# Side-chain replacements in an antibody Fv directed at type III pantothenate kinase

The target is type III pantothenate kinase (coaX) from Pseudoalteromonas translucida: MKLLIDVGNTSLKAKLWQNEQVQACDLNNLPWHAITHVIYACVGRSELLNAILAQAAFNSISCFEAKVTKTLGGLTCAYEHFNNLGIDRWLALIASFTLYPNKACIVVDAGTATTIDVLNCDGQHLGGWILPGLDLMTRSLTQNTQRVFDDENTPFTNQLGINTPNGLKNGALVATIGAINQAKPYLNDKNTQIIFAGGYGSLLQQQFKESIFDPMLVIKGLNYWYELDENSNKL

The starting binder is an antibody Fv with a heavy chain (HC) and a light chain (LC): VH: EVQLVQSGAEVKKPGSSVKVSCKASGGTFSSYAISWVRQAPGQGLEWMGVIIPIFGTANYAQKFQGRVTITADESTSTAYMELSSLRSEDTAVYYCARDYYDWSGYYFDYWGQGTLVTVSS VL: NFMLTQPHSVSESPGKTVTISCTRSSGSIASNYVQWYQQRPGSAPTTVIYEDNQRPSGVPDRFSGSIDSSSNSASLTISGLKTEDEADYYCQSYDSSNHYVVFGGGTKLTVL

Folding the sequences together gives this model.
């Protein structure tokens, strides 16, 4: 059983991996006697992560931090300076590459930022875009203009707005959909899989026929990163 | 082919609430605007507010803000208008109407049959 | 907020032509489309003109709509009047600045 930990800017997510599946865990009652590995990604400092790693060391459990590399297995990073790619984006690409072998993918993580990454069927990451997330798009206008206001209860839809909150929310969604659609020509492939993750991933997935929403994409990427990295170290 | 069928007439006491339903058939429900318009006896048409069901939120005429709630149920293709703190001047026929141009709000192409609400002591 | 002002009543003889005016109190009448509704006693309104001058299918061509920017008004014109045209007529526009629908006060047409 592996413990998988994703530390973002504002939260820590932890899951167990067993039998090729993600399982829930309770951080206050981790099954240390059954955990064989701790695999983690971290974008900053986390006191909670440090406590978990210390407890793992007390139980003689090895810990591995995921890193971006130029290549991993058959996957190649587009960035010349590959360390400049966010680890979450790399893990999402690893998961997409592993889960959808020989498929072109558009990988969309709709969190605080919306990231769009393009992966061809040969495992080459072609690059991507970073956009403000849906909430950040709306807040940027409400904080920086006097006549634009928001209503927390107004949903994001793809319709034209007939009031200010609808115009704001729907404009953000339509802009995001437009960016995703602009990624399609880079692949020139009828059999492209669009994969959504993040807090707004389900909302965006509803706008694209035959797309996938996977809220565990980055966590799965941690496990596949370890498996691919372990194989590279066998020799 | 589009039809809007409203709930039956109601008699209410002052201070109570009324909820009128408007069931749509023969078209797409979620993407069209549904407005509520009332007409007091011998008076003209008065717009109360609008909902687009896919948005789940409504916009209200200022006169009714705080007393009217407009909702929609996509699963039943039904819009609702609830008017609270009823007064005798709220006695009127209440109509639902659909906007022909999905997002413009400019043209009511289908009207419900109307629902008479009588407020009397 | 703007108002749409209509005459309270108009009358004319069968076979003649009547024009019902709809004057906008502030802002331009041309800024938003004007619709016209006919309401017979005891019935729901029906559309006779939409988008200033367009007729829905089934509305006779003796009904016409126009816009006069100089008087800031819309007009419904009914030619060849029939007794069945006796009804209340409402103009309607949209206040895009305040996001609400505006109706005129209505005009009672009597065919004598």
């Amino acid at each position: 059983m592996k413990l998988l930990i994703d530390v973002g800017n504002t939260s820590l997510k932890a899951k167990l991996w067993q039998n090729e599946q993600v399982q829930a865990c309770d951080l206050n009652n981790l099954p240390w006697h059954a955990i064989t590995h701790v695999i983690y990604a971290c974008v900053g400092r986390s006191e909670l992560l440090n406590a978990i790693l210390a407890q793992a060391a007390f139980n003689s459990i090895s810990c591995f931090e995921a890193k971006v590399t130029k290549t991993l297995g058959g996957l190649t990073c587009a960035y010349e300076h590959f360390n400049n790619l966010g680890i979450d984006r790399w893990l999402a690409l690893i998961a997409s590459f592993t889960l959808y072998p020989n498929k072109a993918c558009i990988v969309v993580d709709a969190g605080t930022a919306t990231t769009i990454d393009v992966l061809n069927c040969d495992g080459q990451h072609l690059g991507g875009w970073i956009l403000p997330g849906l909430d950040l798009m709306t807040r940027s206008l409400t904080q920086n203009t006097q006549r634009v206001f928001d209503d927390e209860n107004t949903p994001f839809t793809n319709q034209l707005g007939i009031n200010t909150p609808n115009g704001l929310k729907n404009g953000a969604l339509v802009a995001t959909i437009g960016a995703i659609n602009q990624a399609k020509p880079y692949l020139n492939d009828k059999n492209t899989q669009i994969i959504f993750a993040g807090g707004y991933g389900s909302l965006l997935q509803q706008q694209f026929k035959e797309s996938i929403f996977d809220p565990m994409l980055v966590i799965k990427g941690l496990n596949y990163w370890y498996e691919l990295d372990e194989n590279s170290n066998k020799l | 082919e589009v039809q809007l069928v409203q709930s039956g007439a109601e008699v209410k006491k002052p201070g109570s609430s009324v909820k009128v339903s408007c069931k749509a058939s023969g078209g797409t429900f979620s993407s069209y605007a549904i407005s509520w318009v009332r007409q007091a006896p011998g008076q003209g048409l008065e717009w109360m507010g609008v909902i687009i069901p896919i948005f789940g939120t409504a916009n209200y005429a200022q006169k009714f803000q705080g007393r009217v709630t407009i909702t929609a149920d996509e699963s039943t293709s039904t819009a609702y208008m609830e008017l609270s703190s009823l007064r005798s001047e709220d006695t009127a026929v209440y109509y639902c109407a659909r906007d022909y141009y999905d997002w413009s709000g400019y043209y009511f192409d289908y009207w419900g049959q109307g629902t008479l609400v009588t407020v009397s002591s | 907020n703007f108002m749409l002002t209509q005459p309270h009543s108009v009358s004319e003889s069968p076979g003649k032509t009547v024009t019902i005016s709809c004057t906008r109190s502030s802002g331009s009448i041309a800024s938003n489309y004007v619709q016209w509704y006919q309401q017979r006693p005891g019935s729901a309104p029906t559309t006779v003109i939409y988008e200033d001058n367009q007729r829905p299918s089934g509305v006779p061509d003796r009904f016409s709509g126009s816009i006069d920017s100089s008087s800031n008004s819309a007009s419904l014109t009914i030619s060849g009047l029939k007794t069945e045209d006796e009804a209340d007529y409402y103009c309607q526009s949209y206040d895009s600045s305040n996001h609400y629908v505006v109706f005129g006060g209505g005009t009672k047409l009597t065919v004598l």

The site considered here comprises a helical stretch of the target from E47 to N59, together with L27, N28, L30, W32 and S60 and the strand residues Y40 and E65. Numbering is sequential along each chain and follows no antibody scheme. All structures and outcomes are computed rather than measured, so every effect on binding should be read as a prediction.

## Design 1: HC Y100→W + W103→S + F108→L

These CDR-H3 replacements are predicted to leave binding as poor as at the start. Neither the starting Fv nor this design settles into a reliable pose, so no contacts can be compared. The start remains the running best.

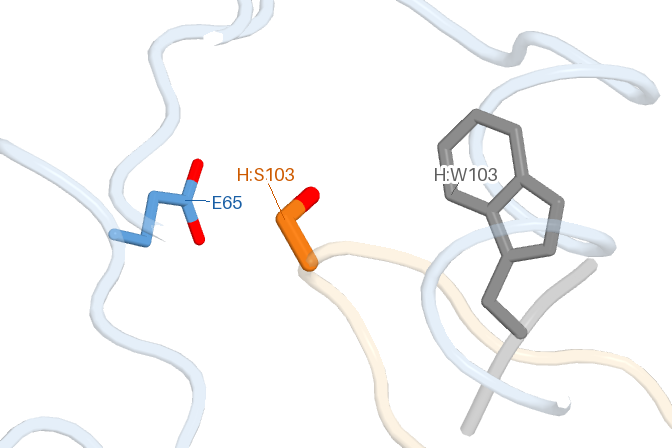
HC W103→S near target E65, with the old binder overlaid on the new pose, the old side chain gray, the new orange and target residues blue. Only one of the repeated predictions is pictured each time, with dashes for its possible hydrogen bonds; the description keeps to bonds found in a majority of the models.

## Design 2: HC F55→W + W103→S + F108→L

Pairing a larger aromatic in CDR-H2 with the same replacements at HC 103 and 108 is computed to be neutral. The pose is still undefined, and nothing is kept.

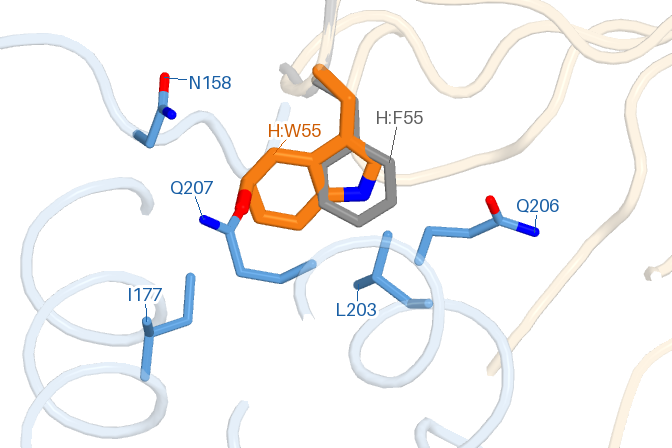
HC F55→W near target I177, L203 and Q206, with the old binder overlaid on the new pose.

## Design 3: HC V50→I + W103→S + F108→L

With isoleucine at HC 50 as the accompanying change, the Fv is expected to be an equally poor binder. The slightly bulkier CDR-H2 side chain brings no dependable placement, and the start stands.

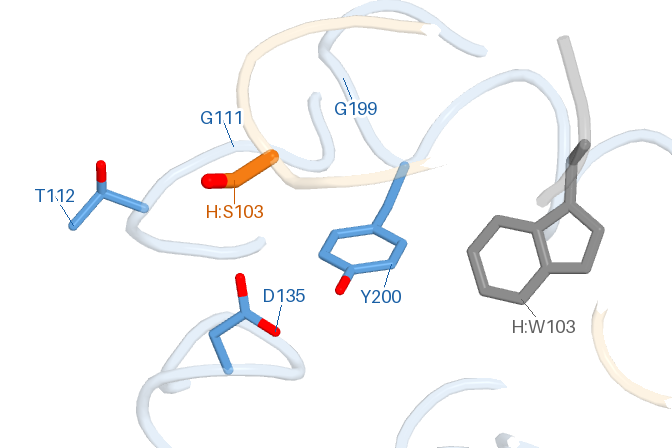
HC W103→S near target T112, D135 and Y200, with the old binder overlaid on the new pose.

## Design 4: HC S31→Q + F55→Q + N59→Q

Glutamines in CDR-H1 and CDR-H2 make no predicted difference. Although their amides can donate and accept hydrogen bonds, no convincing pose emerges, and they are discarded.

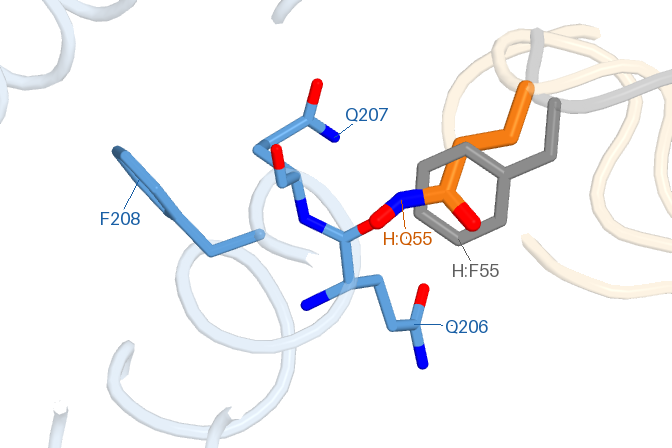
HC F55→Q near target Q206, Q207 and F208, with the old binder overlaid on the new pose.

## Design 5: HC A33→V + W103→S + F108→L

Valine at HC 33, combined with the recurring CDR-H3 pair, is predicted to stabilize the complex greatly, and this design becomes the running best. A defined pose appears, in which HC V33 of CDR-H1 rests against target A51 and A54. HC S103 meets target C63, while HC L108 makes no lasting contact.

Alanines leave a shallow nonpolar surface on a helix, which a valine could plausibly cover. Designs 1 to 3 hint that the valine matters here, but it is never tested alone.

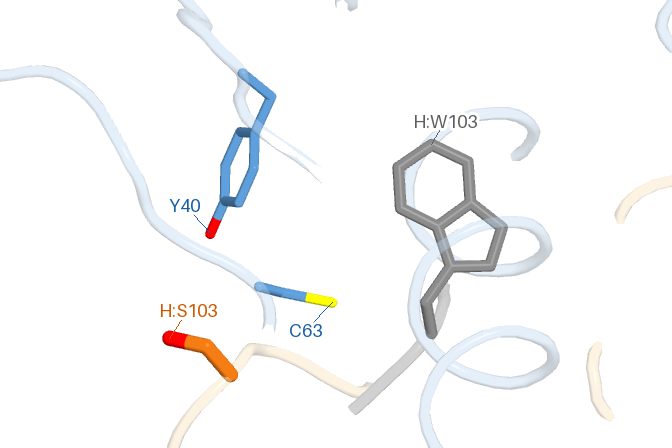
HC W103→S near target Y40 and C63, with the old binder overlaid on the new pose.

## Design 6: HC V33→A + LC S31→R + LC H99→L

Restoring HC A33 while altering CDR-L1 and CDR-L3 is computed to be strongly unfavorable. The pose becomes unreliable, and design 5 is retained. The replacements remove the valine that covers target A51 and A54, as well as the histidine that hydrogen-bonds to target S60 and the A57 backbone. LC S31 has no steady contact to lose, but the individual effects cannot be separated.

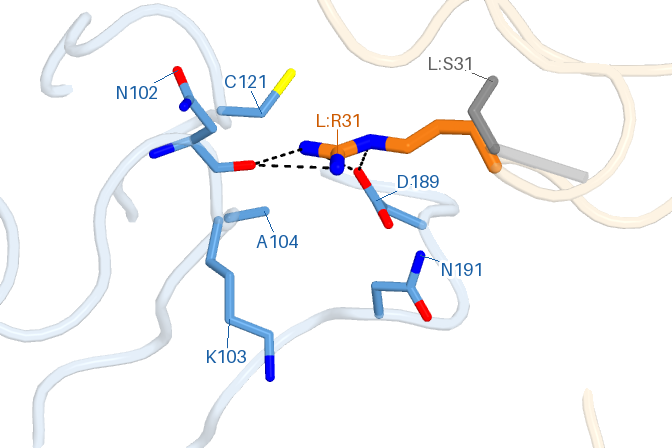
LC S31→R near target N102, K103 and D189, with the old binder overlaid on the new pose.

## Design 7: HC T28→Y + S103→V

With tyrosine in CDR-H1 and valine in CDR-H3, the Fv is expected to be a stronger binder, and both are carried forward. HC 28 keeps its backbone hydrogen bond to target E47. HC V103 lies against target Y40 as well as C63, suggesting that a branched nonpolar group suits this patch better than serine. The gain comes despite loss of the bond from LC H99 to target S60.

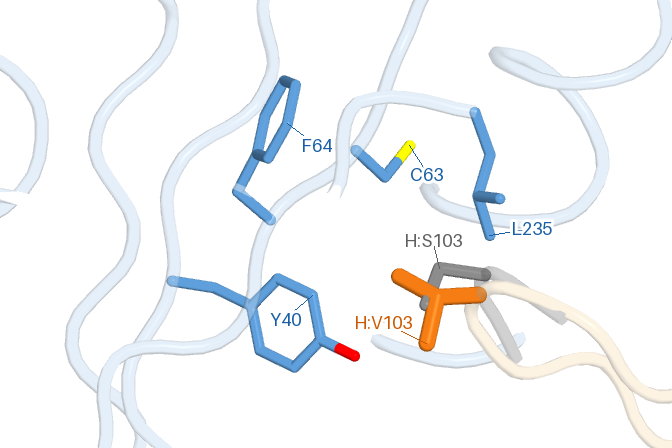
HC S103→V with target Y40, C63, F64 and L235.

## Design 8: HC V103→S

Returning to serine alone is predicted to destabilize the complex severely, so design 7 stays. The packing against target Y40 and C63 disappears along with any trustworthy pose. This isolates the value of the valine in this background, although serine does support a pose in design 5, which differs only in having HC T28.

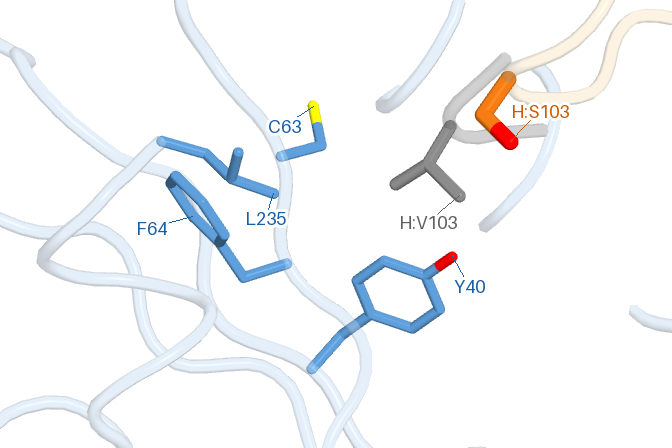
HC V103→S with target Y40, C63, F64 and L235.

## Design 9: HC Y28→T + S31→T + V33→A

This set of CDR-H1 replacements is computed to be unfavorable and is dropped. HC T28 only grazes target E47, HC T31 preserves the serine's contacts with target E47 and L48, and HC A33 no longer reaches target A51 and A54.

Elsewhere, HC T57 loses its hold on target Q55 and F58. New contacts, including hydrogen bonds from HC Y32 to target E47 and from the HC I54 backbone to target N28, apparently do not compensate.

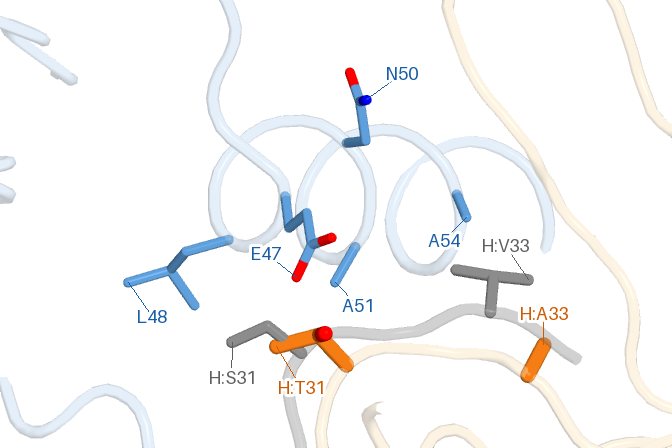
HC S31→T + V33→A with target E47, L48, A51 and A54.

## Design 10: HC Y106→F

Removing this CDR-H3 hydroxyl leaves predicted binding about the same, and design 7 remains the running best. HC F106 settles against target A54 and F58, where the tyrosine has no persistent contact. Further contacts form with target N50, F58 and S60, but HC Y107 loses its hydrogen bond to target R45, so gains and losses may cancel.

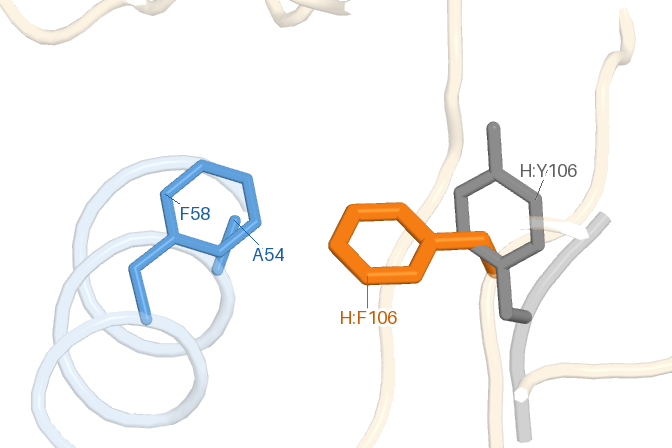
HC Y106→F with target A54 and F58.

## Design 11: HC V33→A + D99→G

Smaller residues in CDR-H1 and CDR-H3 are computed to be slightly favorable, giving a new running best. HC A33 gives up target A51 and A54 and merely brushes F58, while HC G99 loses the backbone hydrogen bond to target N50.

HC Y32 and the HC I54 backbone gain bonds to target E47 and N28, respectively, and HC Y28 trades its bond to E47 for packing. The new bonds also occur in design 9, so they do not alone explain the result. Glycine may let the loop adjust, and valine at HC 33 is evidently dispensable here.

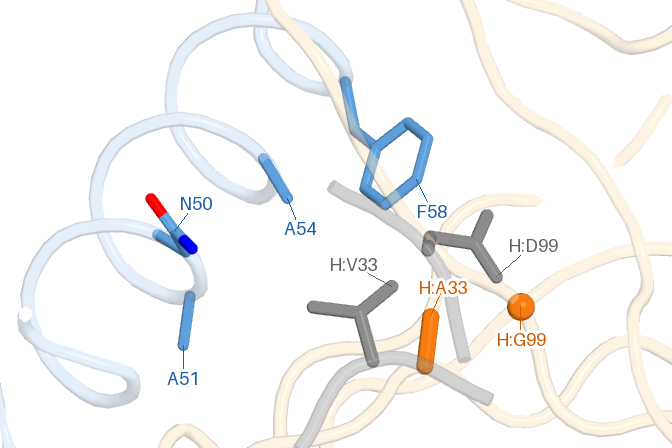
HC V33→A + D99→G with target N50, A51, A54 and F58.

## Design 12: HC Y28→K + G99→D + V103→S

A far weaker binder is expected from this combination, which is not kept. No reliable pose survives, and HC Y28's packing against target E47 is gone. Neither HC G99 nor HC V103 steadily touches the target in the running best, so contacts explain little, although the serine recalls design 8.

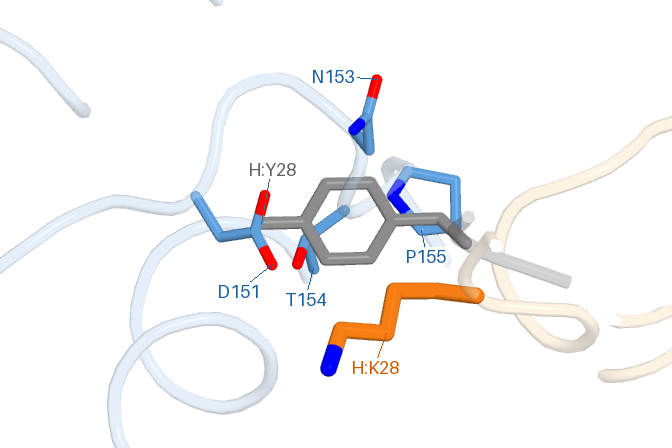
HC Y28→K near target D151, N153, T154 and P155, with the old binder overlaid on the new pose.

## Design 13: HC F55→W

Enlarging this CDR-H2 ring is predicted to destabilize the complex greatly, leaving design 11 in place. HC F55 sits among target W32, A51, I52 and Q55. Tryptophan keeps these neighbors, adds target L30 and hydrogen-bonds to the L27 backbone.

However, HC I52 separates from target A51, HC Y28 loses its packing on target E47, and the HC I54 backbone loses its bond to target N28. The larger ring probably fits only by unseating other parts of the interface.

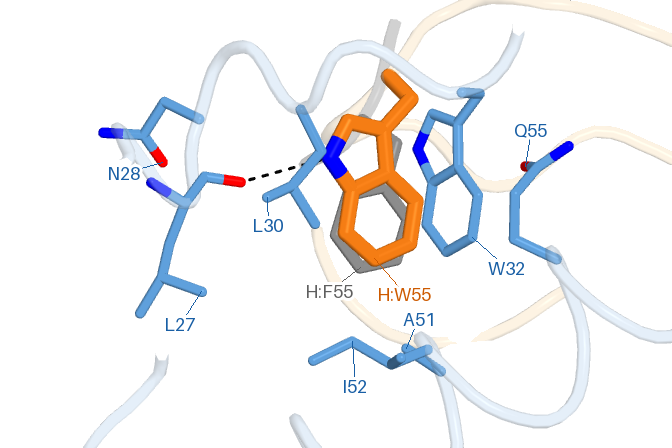
HC F55→W with target L27, L30, W32, A51, I52 and Q55.

## Design 14: HC D102→N + V103→R + L108→F

Together, these CDR-H3 replacements are predicted to stabilize the complex, and all enter the running best. HC R103 forms a salt bridge with target E65, whereas the preceding valine has no stable partner. HC 102 and 108 lack steady contacts before and after, and framework residue HC E74 gains a hydrogen bond to target N28.

A long cationic side chain suits the glutamate, and neutralizing HC D102 may ease its approach. The salt bridge is a likely contributor, though no design isolates it.

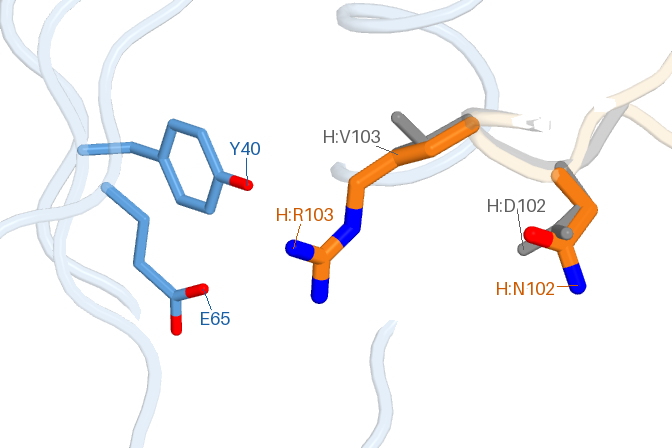
HC D102→N + V103→R with target Y40 and E65.

## Design 15: HC N59→H + LC H99→F

These replacements in CDR-H2 and CDR-L3 are computed to be roughly neutral and are not adopted. HC H59 retains the packing and backbone bond with target F58 but loses the bonds to target Q55 and N59. LC F99 exchanges hydrogen bonds for packing against target A57 and F58, which may offset the polar losses. The bonds to target N28 also disappear, with little net cost.

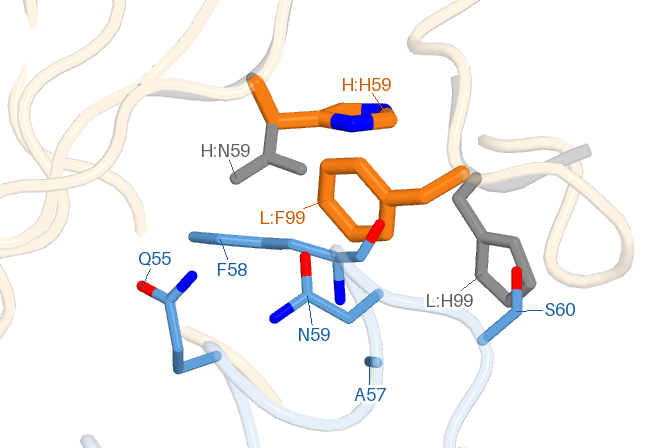
HC N59→H + LC H99→F with target Q55, A57, F58, N59 and S60.

## Design 16: HC V50→W + LC H99→Y

With larger aromatics at both positions, the Fv is expected to be a much weaker binder, so design 14 stands. HC 50 shifts from target F58 to A54, and HC I52 loses contact with both. LC Y99 touches target A57 without the histidine's hydrogen bonds.

New CDR-H3 contacts with target E47 and L53 do not rescue the design. Because design 15 tolerates phenylalanine at LC 99, crowding by HC W50 is the likelier cause, though the tyrosine may contribute.

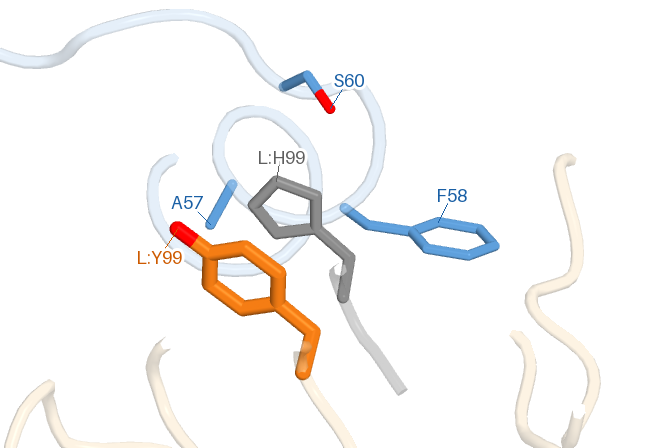
LC H99→Y with target A57, F58 and S60.

## Design 17: HC Y28→T + N102→S + Y106→F

Trimming these side chains is computed to be unfavorable, and the running best is unchanged. HC 28 still only skims target E47, HC S102 lightly meets target N50, and HC F106 stays against target F58. The bonds from HC I54 and E74 to target N28 are lost, but design 15 tolerates that loss, so the contacts do not fully explain the decline.

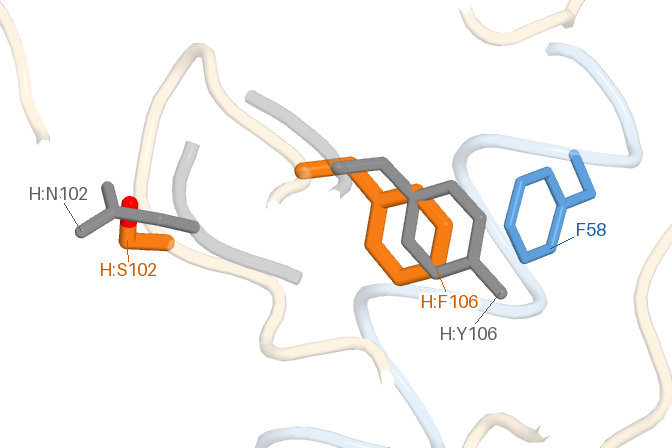
HC N102→S + Y106→F with target F58.

## The resulting Fv and what the predictions favor

The overall best is design 14, which differs from the start by HC T28→Y + D99→G + D102→N + W103→R. It has a confidently modeled interface and is expected to be a far stronger binder than the start.

Its sequence is: VH: EVQLVQSGAEVKKPGSSVKVSCKASGGYFSSYAISWVRQAPGQGLEWMGVIIPIFGTANYAQKFQGRVTITADESTSTAYMELSSLRSEDTAVYYCARGYYNRSGYYFDYWGQGTLVTVSS VL: NFMLTQPHSVSESPGKTVTISCTRSSGSIASNYVQWYQQRPGSAPTTVIYEDNQRPSGVPDRFSGSIDSSSNSASLTISGLKTEDEADYYCQSYDSSNHYVVFGGGTKLTVL

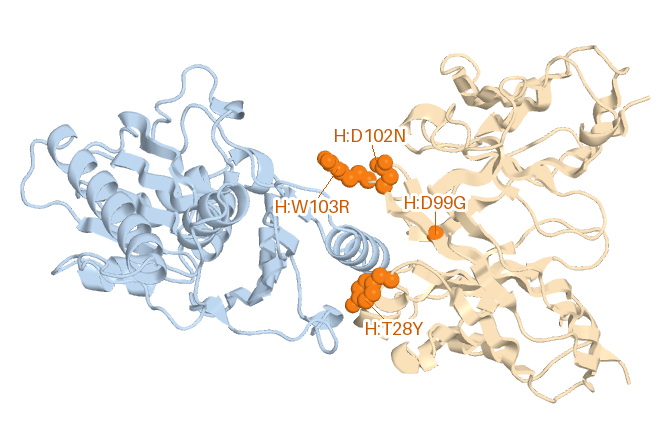
The final complex, with the target pale blue, the binder pale orange and side chains that differ from the start as orange spheres.

The predictions favor a binder that covers the target helix with closely fitted nonpolar side chains. Compact HC V50 and I52 join aromatic HC Y106 and LC Y94 around target F58. HC F55 fills the space beside target W32, A51 and I52, while HC Y101 lies along target L53, A54 and A57.

Polar groups complete the interface. HC N59 bonds to target Q55, N59 and the F58 backbone, LC H99 to target S60 and the A57 backbone, and HC E74 and the HC I54 backbone to target N28. Several of these bonds appear exchangeable for packing. At HC 103, the favored designs carry valine against target Y40 and C63 or, alongside a neutral HC 102, arginine reaching target E65.

The predictions argue against tryptophan at HC 55 and, less certainly, at HC 50, and against serine at HC 103 in most backgrounds tried. Added bulk appears unhelpful when its new contacts displace the existing packing on the helix.